A surface that mixes acidic side chains with aromatic rings and small hydrocarbon groups poses a chemical problem: a binder must cover the greasy parts without stripping water from charges it cannot compensate. The largely helical site considered here belongs to a DUF3349 domain-containing protein from Limnothrix, and the binder is a nanobody. All structures and binding effects described are computed predictions, not measurements made in a laboratory.

The target sequence, possibly one domain of the protein, is: MLLPPAIRDYVKAQFPIEQQETVLGILVNYPQDPAATAHTEQVLMAALTLAGGNLGQLKAYVEVAIEDEAELLGWAAAEGMHP

The starting nanobody is: EVQLVESGGGLVQAGGSLRLSCAASGSISSIRTIGWYRQAPGKQRVVVASIYSDGRILYSNSVKGRFTISRDNAKNTVYLQMNSLKPEDTAVYYCWLRDEYGNKYWGQGTQVTVSS

Modelled complex:
Amino acid sequence: MLLPPAIRDYVKAQFPIEQQETVLGILVNYPQDPAATAHTEQVLMAALTLAGGNLGQLKAYVEVAIEDEAELLGWAAAEGMHP
Amino acid sequence: EVQLVESGGGLVQAGGSLRLSCAASGSISSIRTIGWYRQAPGKQRVVVASIYSDGRILYSNSVKGRFTISRDNAKNTVYLQMNSLKPEDTAVYYCWLRDEYGNKYWGQGTQVTVSS
Repeated sequence: MLLPPAIRDYVKAQFPIEQQETVLGILVNYPQDPAATAHTEQVLMAALTLAGGNLGQLKAYVEVAIEDEAELLGWAAAEGMHP
Repeated sequence: EVQLVESGGGLVQAGGSLRLSCAASGSISSIRTIGWYRQAPGKQRVVVASIYSDGRILYSNSVKGRFTISRDNAKNTVYLQMNSLKPEDTAVYYCWLRDEYGNKYWGQGTQVTVSS
């Protein structure tokens, strides 16, 4: 999967350089619905924003999203994030 | 059918503590997610803390370090220990769970009021 520039730019800006390949790998391997590409991008950006540059937190939020994307977006709303 | 009943709310001064409890009753052989939401006056109901099926615990940033979610050994009761309370924590707190089939259940809520 090709990641959008917004996601790649966020990873470059917010995660330590030594973790960036791992972060991108997590996002590339995220389950995709080809009929809902824009929704998936919204979910991944929300997970990245919630993680705040912390790899462990990113892994935790990505697992939430894998179980229920609406729940992940609810976490983002709780923080006042509107990706 | 699952019923959730919250308790432990009340009035407390800023800096104080409260412990909320949520008792789940009915046929709850497996819980996928259990947690707490809150709704401040005039605001949307938002997540505070959750325990997931793999044991992961997540907190909103506004409560991280001050609140602790836990559950008992029988997993029929979930708790929210709230320390260092602030006026902005004033809300109705709702217990919530998702079962193994994806069904969601909500409690009726318990009021927490933090005075300055």

Numbering runs sequentially along each chain and follows no antibody scheme. At the start, the nanobody's framework residues Val46, Val47 and Asn61 meet target Ala78, Trp75 and Glu79, respectively. Of its binding loops, CDR2 lies across the target's Ala60 to Trp75 region, and CDR3 reaches target Asp68. Each trial makes one substitution in the working design, the best nanobody so far, and the change is kept only if it ranks better.

What happens when the nanobody's CDR2 takes Tyr59→Phe? The variant ranks worse. Tyr59 only grazes target Tyr61 and Trp75, yet without its hydroxyl the nanobody cannot be placed reliably on the target. Such light contacts do not explain the loss.

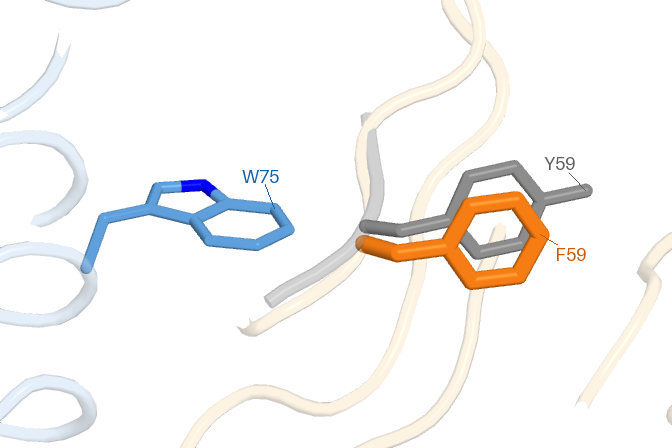
Tyr59→Phe is shown near target Trp75, with the old side chain gray, the new one orange and target residues blue, as in all the close-ups. Throughout, dashed lines are the polar contacts of just the one model drawn; the text goes by what most predictions agree on, which may be fewer bonds.

How does Leu58→Tyr, one position earlier in CDR2, fare? It is predicted to bind far worse. Leu58 nestles against the rings of target Tyr61 and Trp75, whereas the tyrosine variant has no dependable binding arrangement. A long, rigid ring with a polar tip may fit poorly in the space that leucine fills.

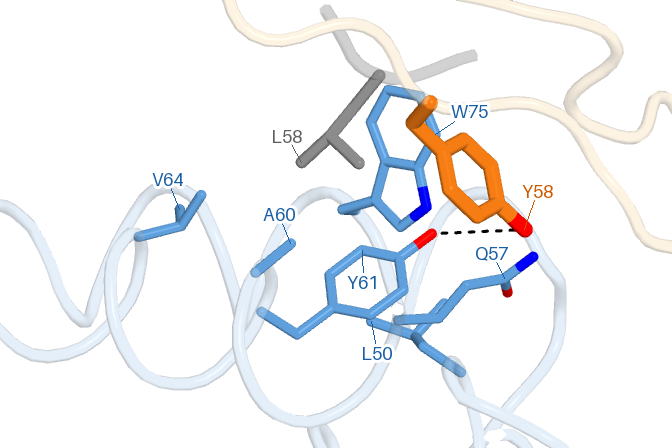
Leu58→Tyr is shown among target Leu50, Gln57, Ala60, Tyr61, Val64 and Trp75.

What is the effect of Lys104→Gln in CDR3? The prediction is that it is severely damaging. Lys104 forms a salt bridge with target Asp68, and with glutamine the modelled complex becomes uncertain. Glutamine can donate hydrogen bonds but has no charge, which suggests that the positive charge matters here.

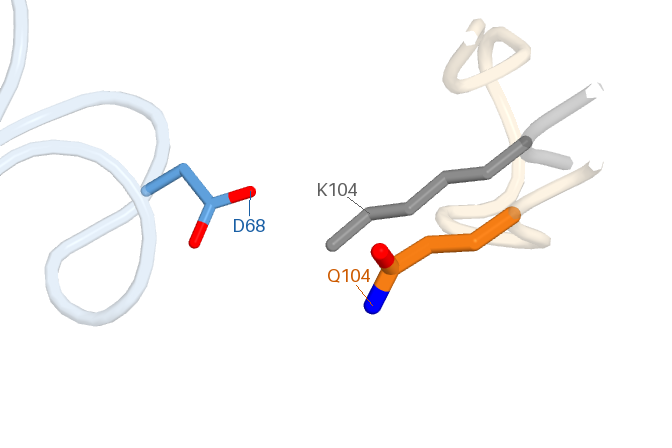
Lys104→Gln is shown beside target Asp68.

Where does Thr33→Tyr in CDR1 leave the design? It ranks worse. Thr33 sits at the edge of contact with target Glu67 and Glu71, and no trustworthy placement emerges for the tyrosine variant. The larger side chain may crowd these glutamates or nearby nanobody residues.

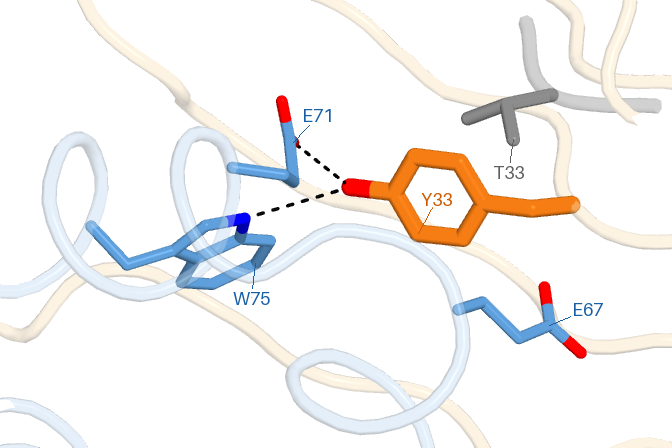
Thr33→Tyr is shown with target Glu67, Glu71 and Trp75.

What follows from Ser50→Phe in CDR2? Binding is predicted to be much worse. The small serine just brushes target Glu71 and Trp75, while phenylalanine leaves the nanobody's position unresolved. Light contact need not mean spare room, and a ring here probably intrudes on the interface.

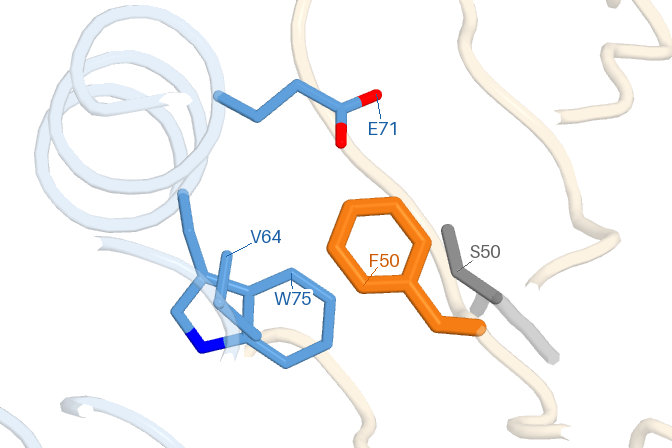
Ser50→Phe is shown with target Val64, Glu71 and Trp75.

How does the nanobody respond to Tyr59→Lys? This substitution is predicted to be damaging. The faint contacts with target Tyr61 and Trp75 give way to a complex that cannot be modelled with confidence. Since neither lysine nor phenylalanine stands in for it, tyrosine may help shape the nanobody itself, though the contacts cannot show this.

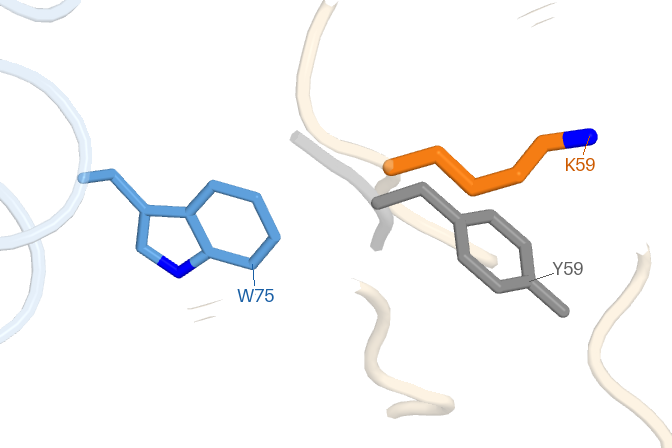
Tyr59→Lys is shown near target Trp75.

What does Thr33→Val do in CDR1? It is predicted to bind better, and it enters the working design. Valine is about the size of threonine, with a methyl in place of the hydroxyl, and it skims target Glu71 but no longer Glu67.

Elsewhere, nanobody Arg98 gains a salt bridge with target Glu67, while nanobody Tyr52 loses its packing against Glu71 and its hydrogen bonds to Glu71 and Trp75. The benefit may therefore be indirect, with the new charge pairing outweighing those losses.

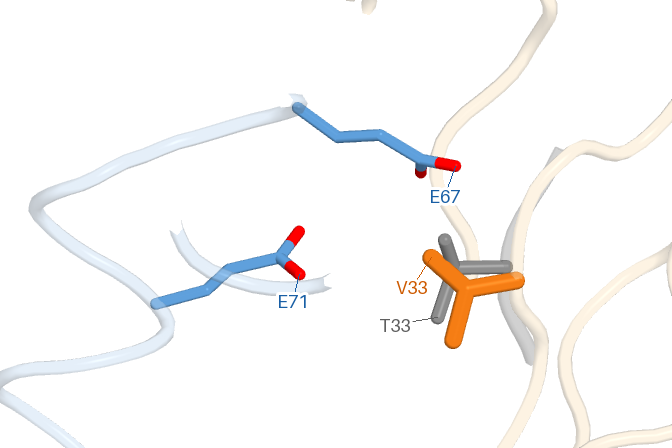
Thr33→Val is shown with target Glu67 and Glu71.

What comes of Leu58→Ile in CDR2? The variant ranks worse than the working design. Isoleucine rests against target Tyr61 and Trp75 just as leucine does, so the contacts alone do not account for the difference. It branches closer to the backbone, which may give a less comfortable fit against the rings.

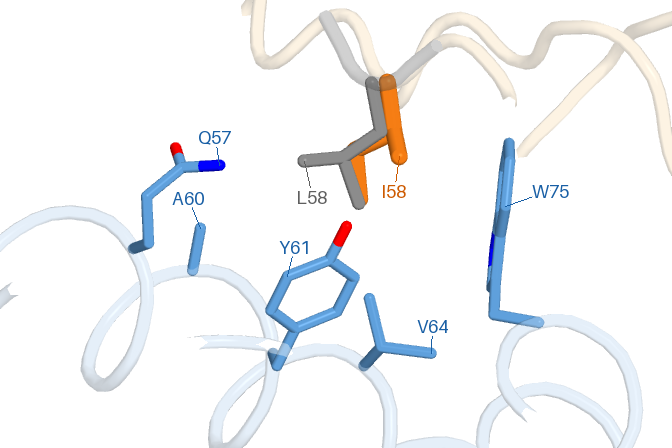
Leu58→Ile is shown among target Gln57, Ala60, Tyr61, Val64 and Trp75.

With Val33 in place, how does Leu58→Tyr perform? It ranks far worse. Leucine's fit against target Tyr61 and Trp75 is again replaced by an uncertain complex. Together with the isoleucine result, this suggests that the position depends on leucine's particular shape, beyond simple hydrophobicity.

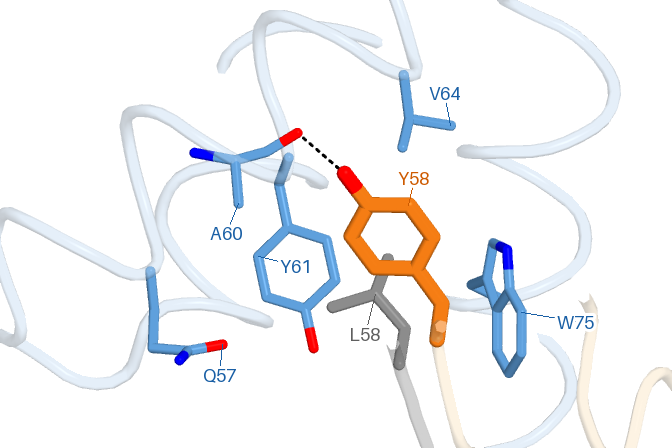
Leu58→Tyr is shown with target Gln57, Ala60, Tyr61, Val64 and Trp75.

What is the outcome of Tyr52→Phe in CDR2? It is predicted to be highly damaging. In the working design Tyr52 leans on target Val64, a contact phenylalanine could in principle keep, yet the variant finds no reliable placement. The hydrogen bonds to target Glu71 and Trp75 seen in the starting design hint that the hydroxyl matters, even though the current model lacks them.

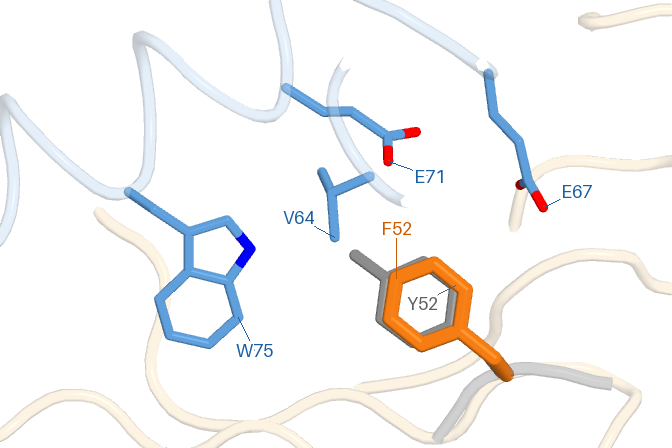
Tyr52→Phe is shown with target Val64, Glu67, Glu71 and Trp75, the variant laid onto the earlier design's pose.

How does Val33→Leu in CDR1 compare with the working design? It is predicted to bind much worse. Valine makes only glancing contact with target Glu71, and the leucine variant cannot be docked convincingly. Both side chains are hydrocarbons, so the likely problem is extra bulk, as with tyrosine here.

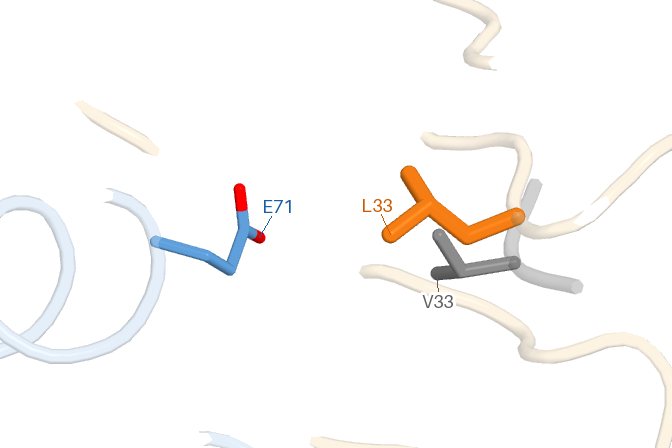
Val33→Leu is shown beside target Glu71.

What about Tyr59→Trp in CDR2? This design ranks far worse. Tyrosine's marginal contacts with target Tyr61 and Trp75 are exchanged for a complex with no well-supported geometry. The contacts offer no clear cause, but being aromatic is evidently not enough at this position.

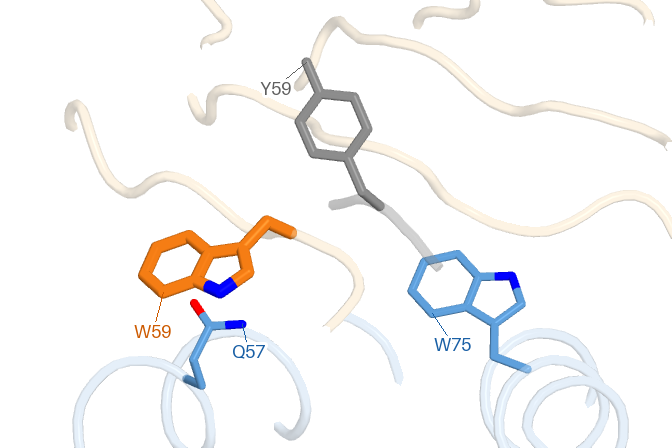
Tyr59→Trp is shown with target Gln57 and Trp75.

What results from Trp96→Arg in CDR3? The substitution is predicted to be advantageous and joins Val33 in the working design. Tryptophan lies against target Glu71, whereas arginine forms a salt bridge with it. Nanobody Tyr52 also recovers its packing against Glu71 and its hydrogen bonds to Glu71 and Trp75. A positive partner plausibly suits the carboxylate better than a largely nonpolar ring, and the restored bonds may add to the gain.

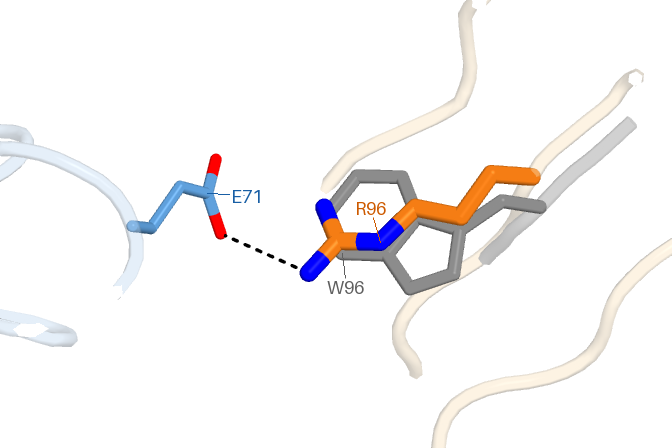
Trp96→Arg is shown beside target Glu71.

How does Arg98→Tyr, further along CDR3, turn out? The variant is predicted to bind far worse. Arg98 at this stage forms salt bridges with target Glu67 and Glu71, while tyrosine merely rests against Asp68. Nanobody Tyr52 loses its packing against Glu71 as well. A neutral ring appears to be a poor replacement for a positive charge in this acidic cluster.

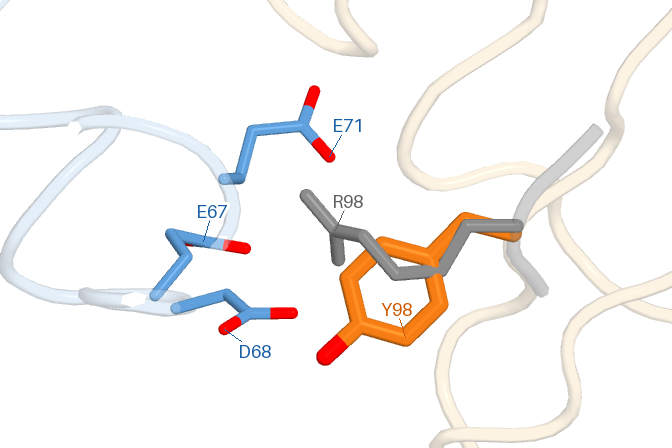
Arg98→Tyr is shown with target Glu67, Asp68 and Glu71.

What does Arg56→Tyr bring to CDR2? It ranks worse. Arginine lies along target Ala60 and Glu63 and donates a hydrogen bond to the backbone of Ala60. Tyrosine keeps only the packing against Ala60, so the loss probably reflects the reach and hydrogen bonding of the flexible arginine.

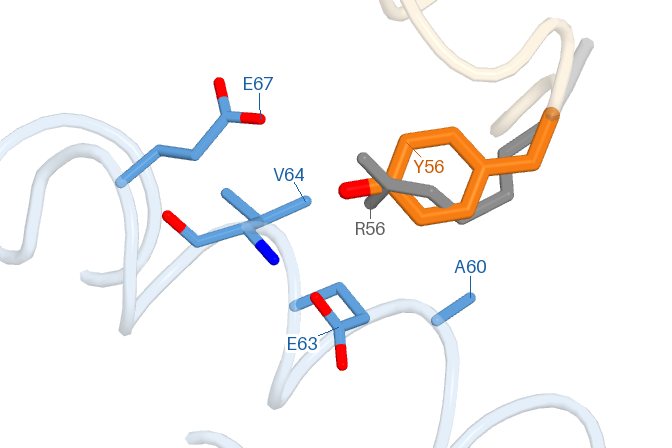
Arg56→Tyr is shown with target Ala60, Glu63, Val64 and Glu67.

What is the consequence of Val33→Ala in CDR1? Alanine is predicted to bind better, and it replaces valine in the working design, alongside Arg96. Both residues only skirt target Glu71, so direct contacts do not explain the gain. Across threonine, tyrosine, valine, leucine and alanine, the pattern suggests that a small nonpolar side chain fits best, perhaps by leaving room for neighbors that engage the glutamates.

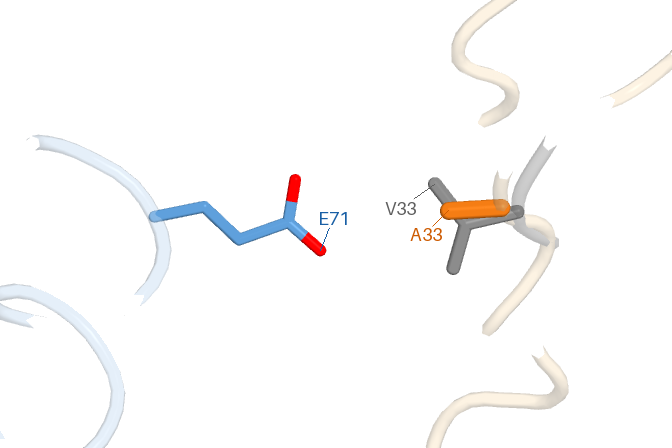
Val33→Ala is shown beside target Glu71.

How does Leu58→Tyr fare in a nanobody carrying Ala33 and Arg96? Once more it ranks far worse. Leucine sits against target Tyr61 and Trp75, and the model cannot settle on a placement with tyrosine. The same result in each background points to a local problem of fit.

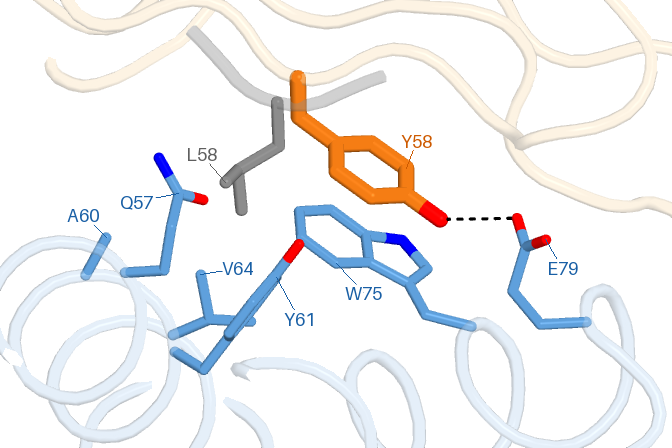
Leu58→Tyr is shown among target Gln57, Ala60, Tyr61, Val64, Trp75 and Glu79.

What does Tyr59→Trp do in this same background? It is predicted to be strongly damaging. This time a complex is modelled: in place of tyrosine's light touch on target Tyr61 and Trp75, tryptophan lies against target Gln57 and makes hydrogen bonds involving backbone with Gln57 and Tyr61. These additions do not explain the decline, and they show that new contacts need not improve a design.

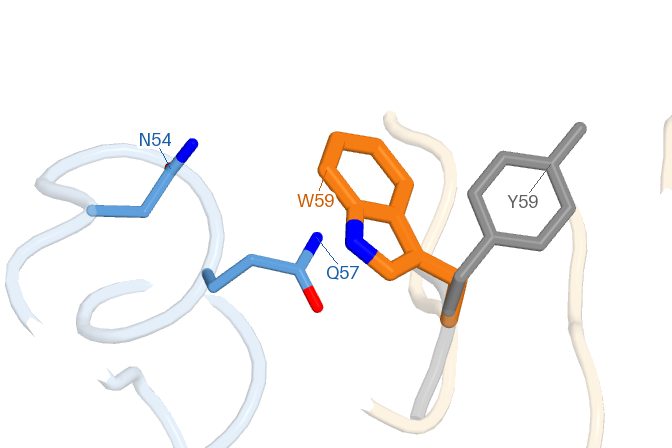
Tyr59→Trp is shown with target Asn54 and Gln57, the old binder laid onto the new pose.

The best design overall carries Thr33→Ala, reached by way of valine, and Trp96→Arg. It ranks far better than the starting nanobody, and its interface is predicted with confidence.

Its sequence is: EVQLVESGGGLVQAGGSLRLSCAASGSISSIRAIGWYRQAPGKQRVVVASIYSDGRILYSNSVKGRFTISRDNAKNTVYLQMNSLKPEDTAVYYCRLRDEYGNKYWGQGTQVTVSS

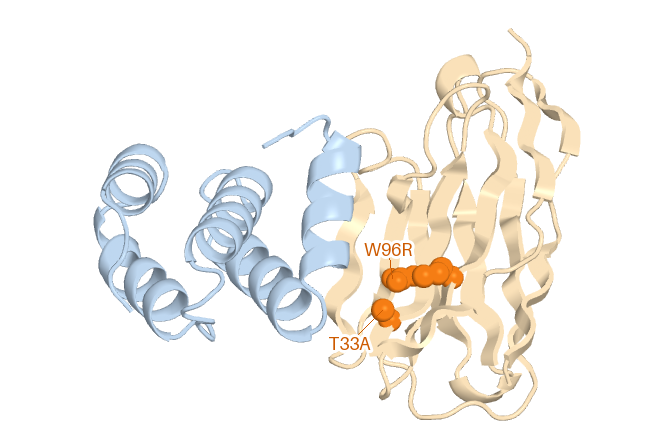
The whole final complex is shown with the target pale blue, the nanobody pale orange and the side chains that differ from the start as orange spheres.

The predictions favor a binder that meets the target's acidic cluster with positive charge. Nanobody Arg96 pairs with target Glu71, Arg98 with Glu67 and Glu71, and Lys104 with Asp68. Nanobody Arg32 also pairs with Glu67 in the final model, though no trial tests it.

On the neighboring hydrophobic surface, they favor exact shape: nanobody Leu58 against target Tyr61 and Trp75, and Tyr52 against Val64, with its hydroxyl available to Glu71 and Trp75. Arginine is preferred to tyrosine at nanobody position 56, beside target Ala60. The untested framework residues Val46, Val47 and Asn61 retain their contacts with target Ala78, Trp75 and Glu79.

Finally, the predictions favor a small nonpolar residue at nanobody position 33, serine over phenylalanine at 50, and tyrosine at 59, although each makes little direct contact. They argue against adding bulk at 33, 50 or 58, dropping the hydroxyl at 52 or 59, and removing the positive charges that face the target's carboxylates.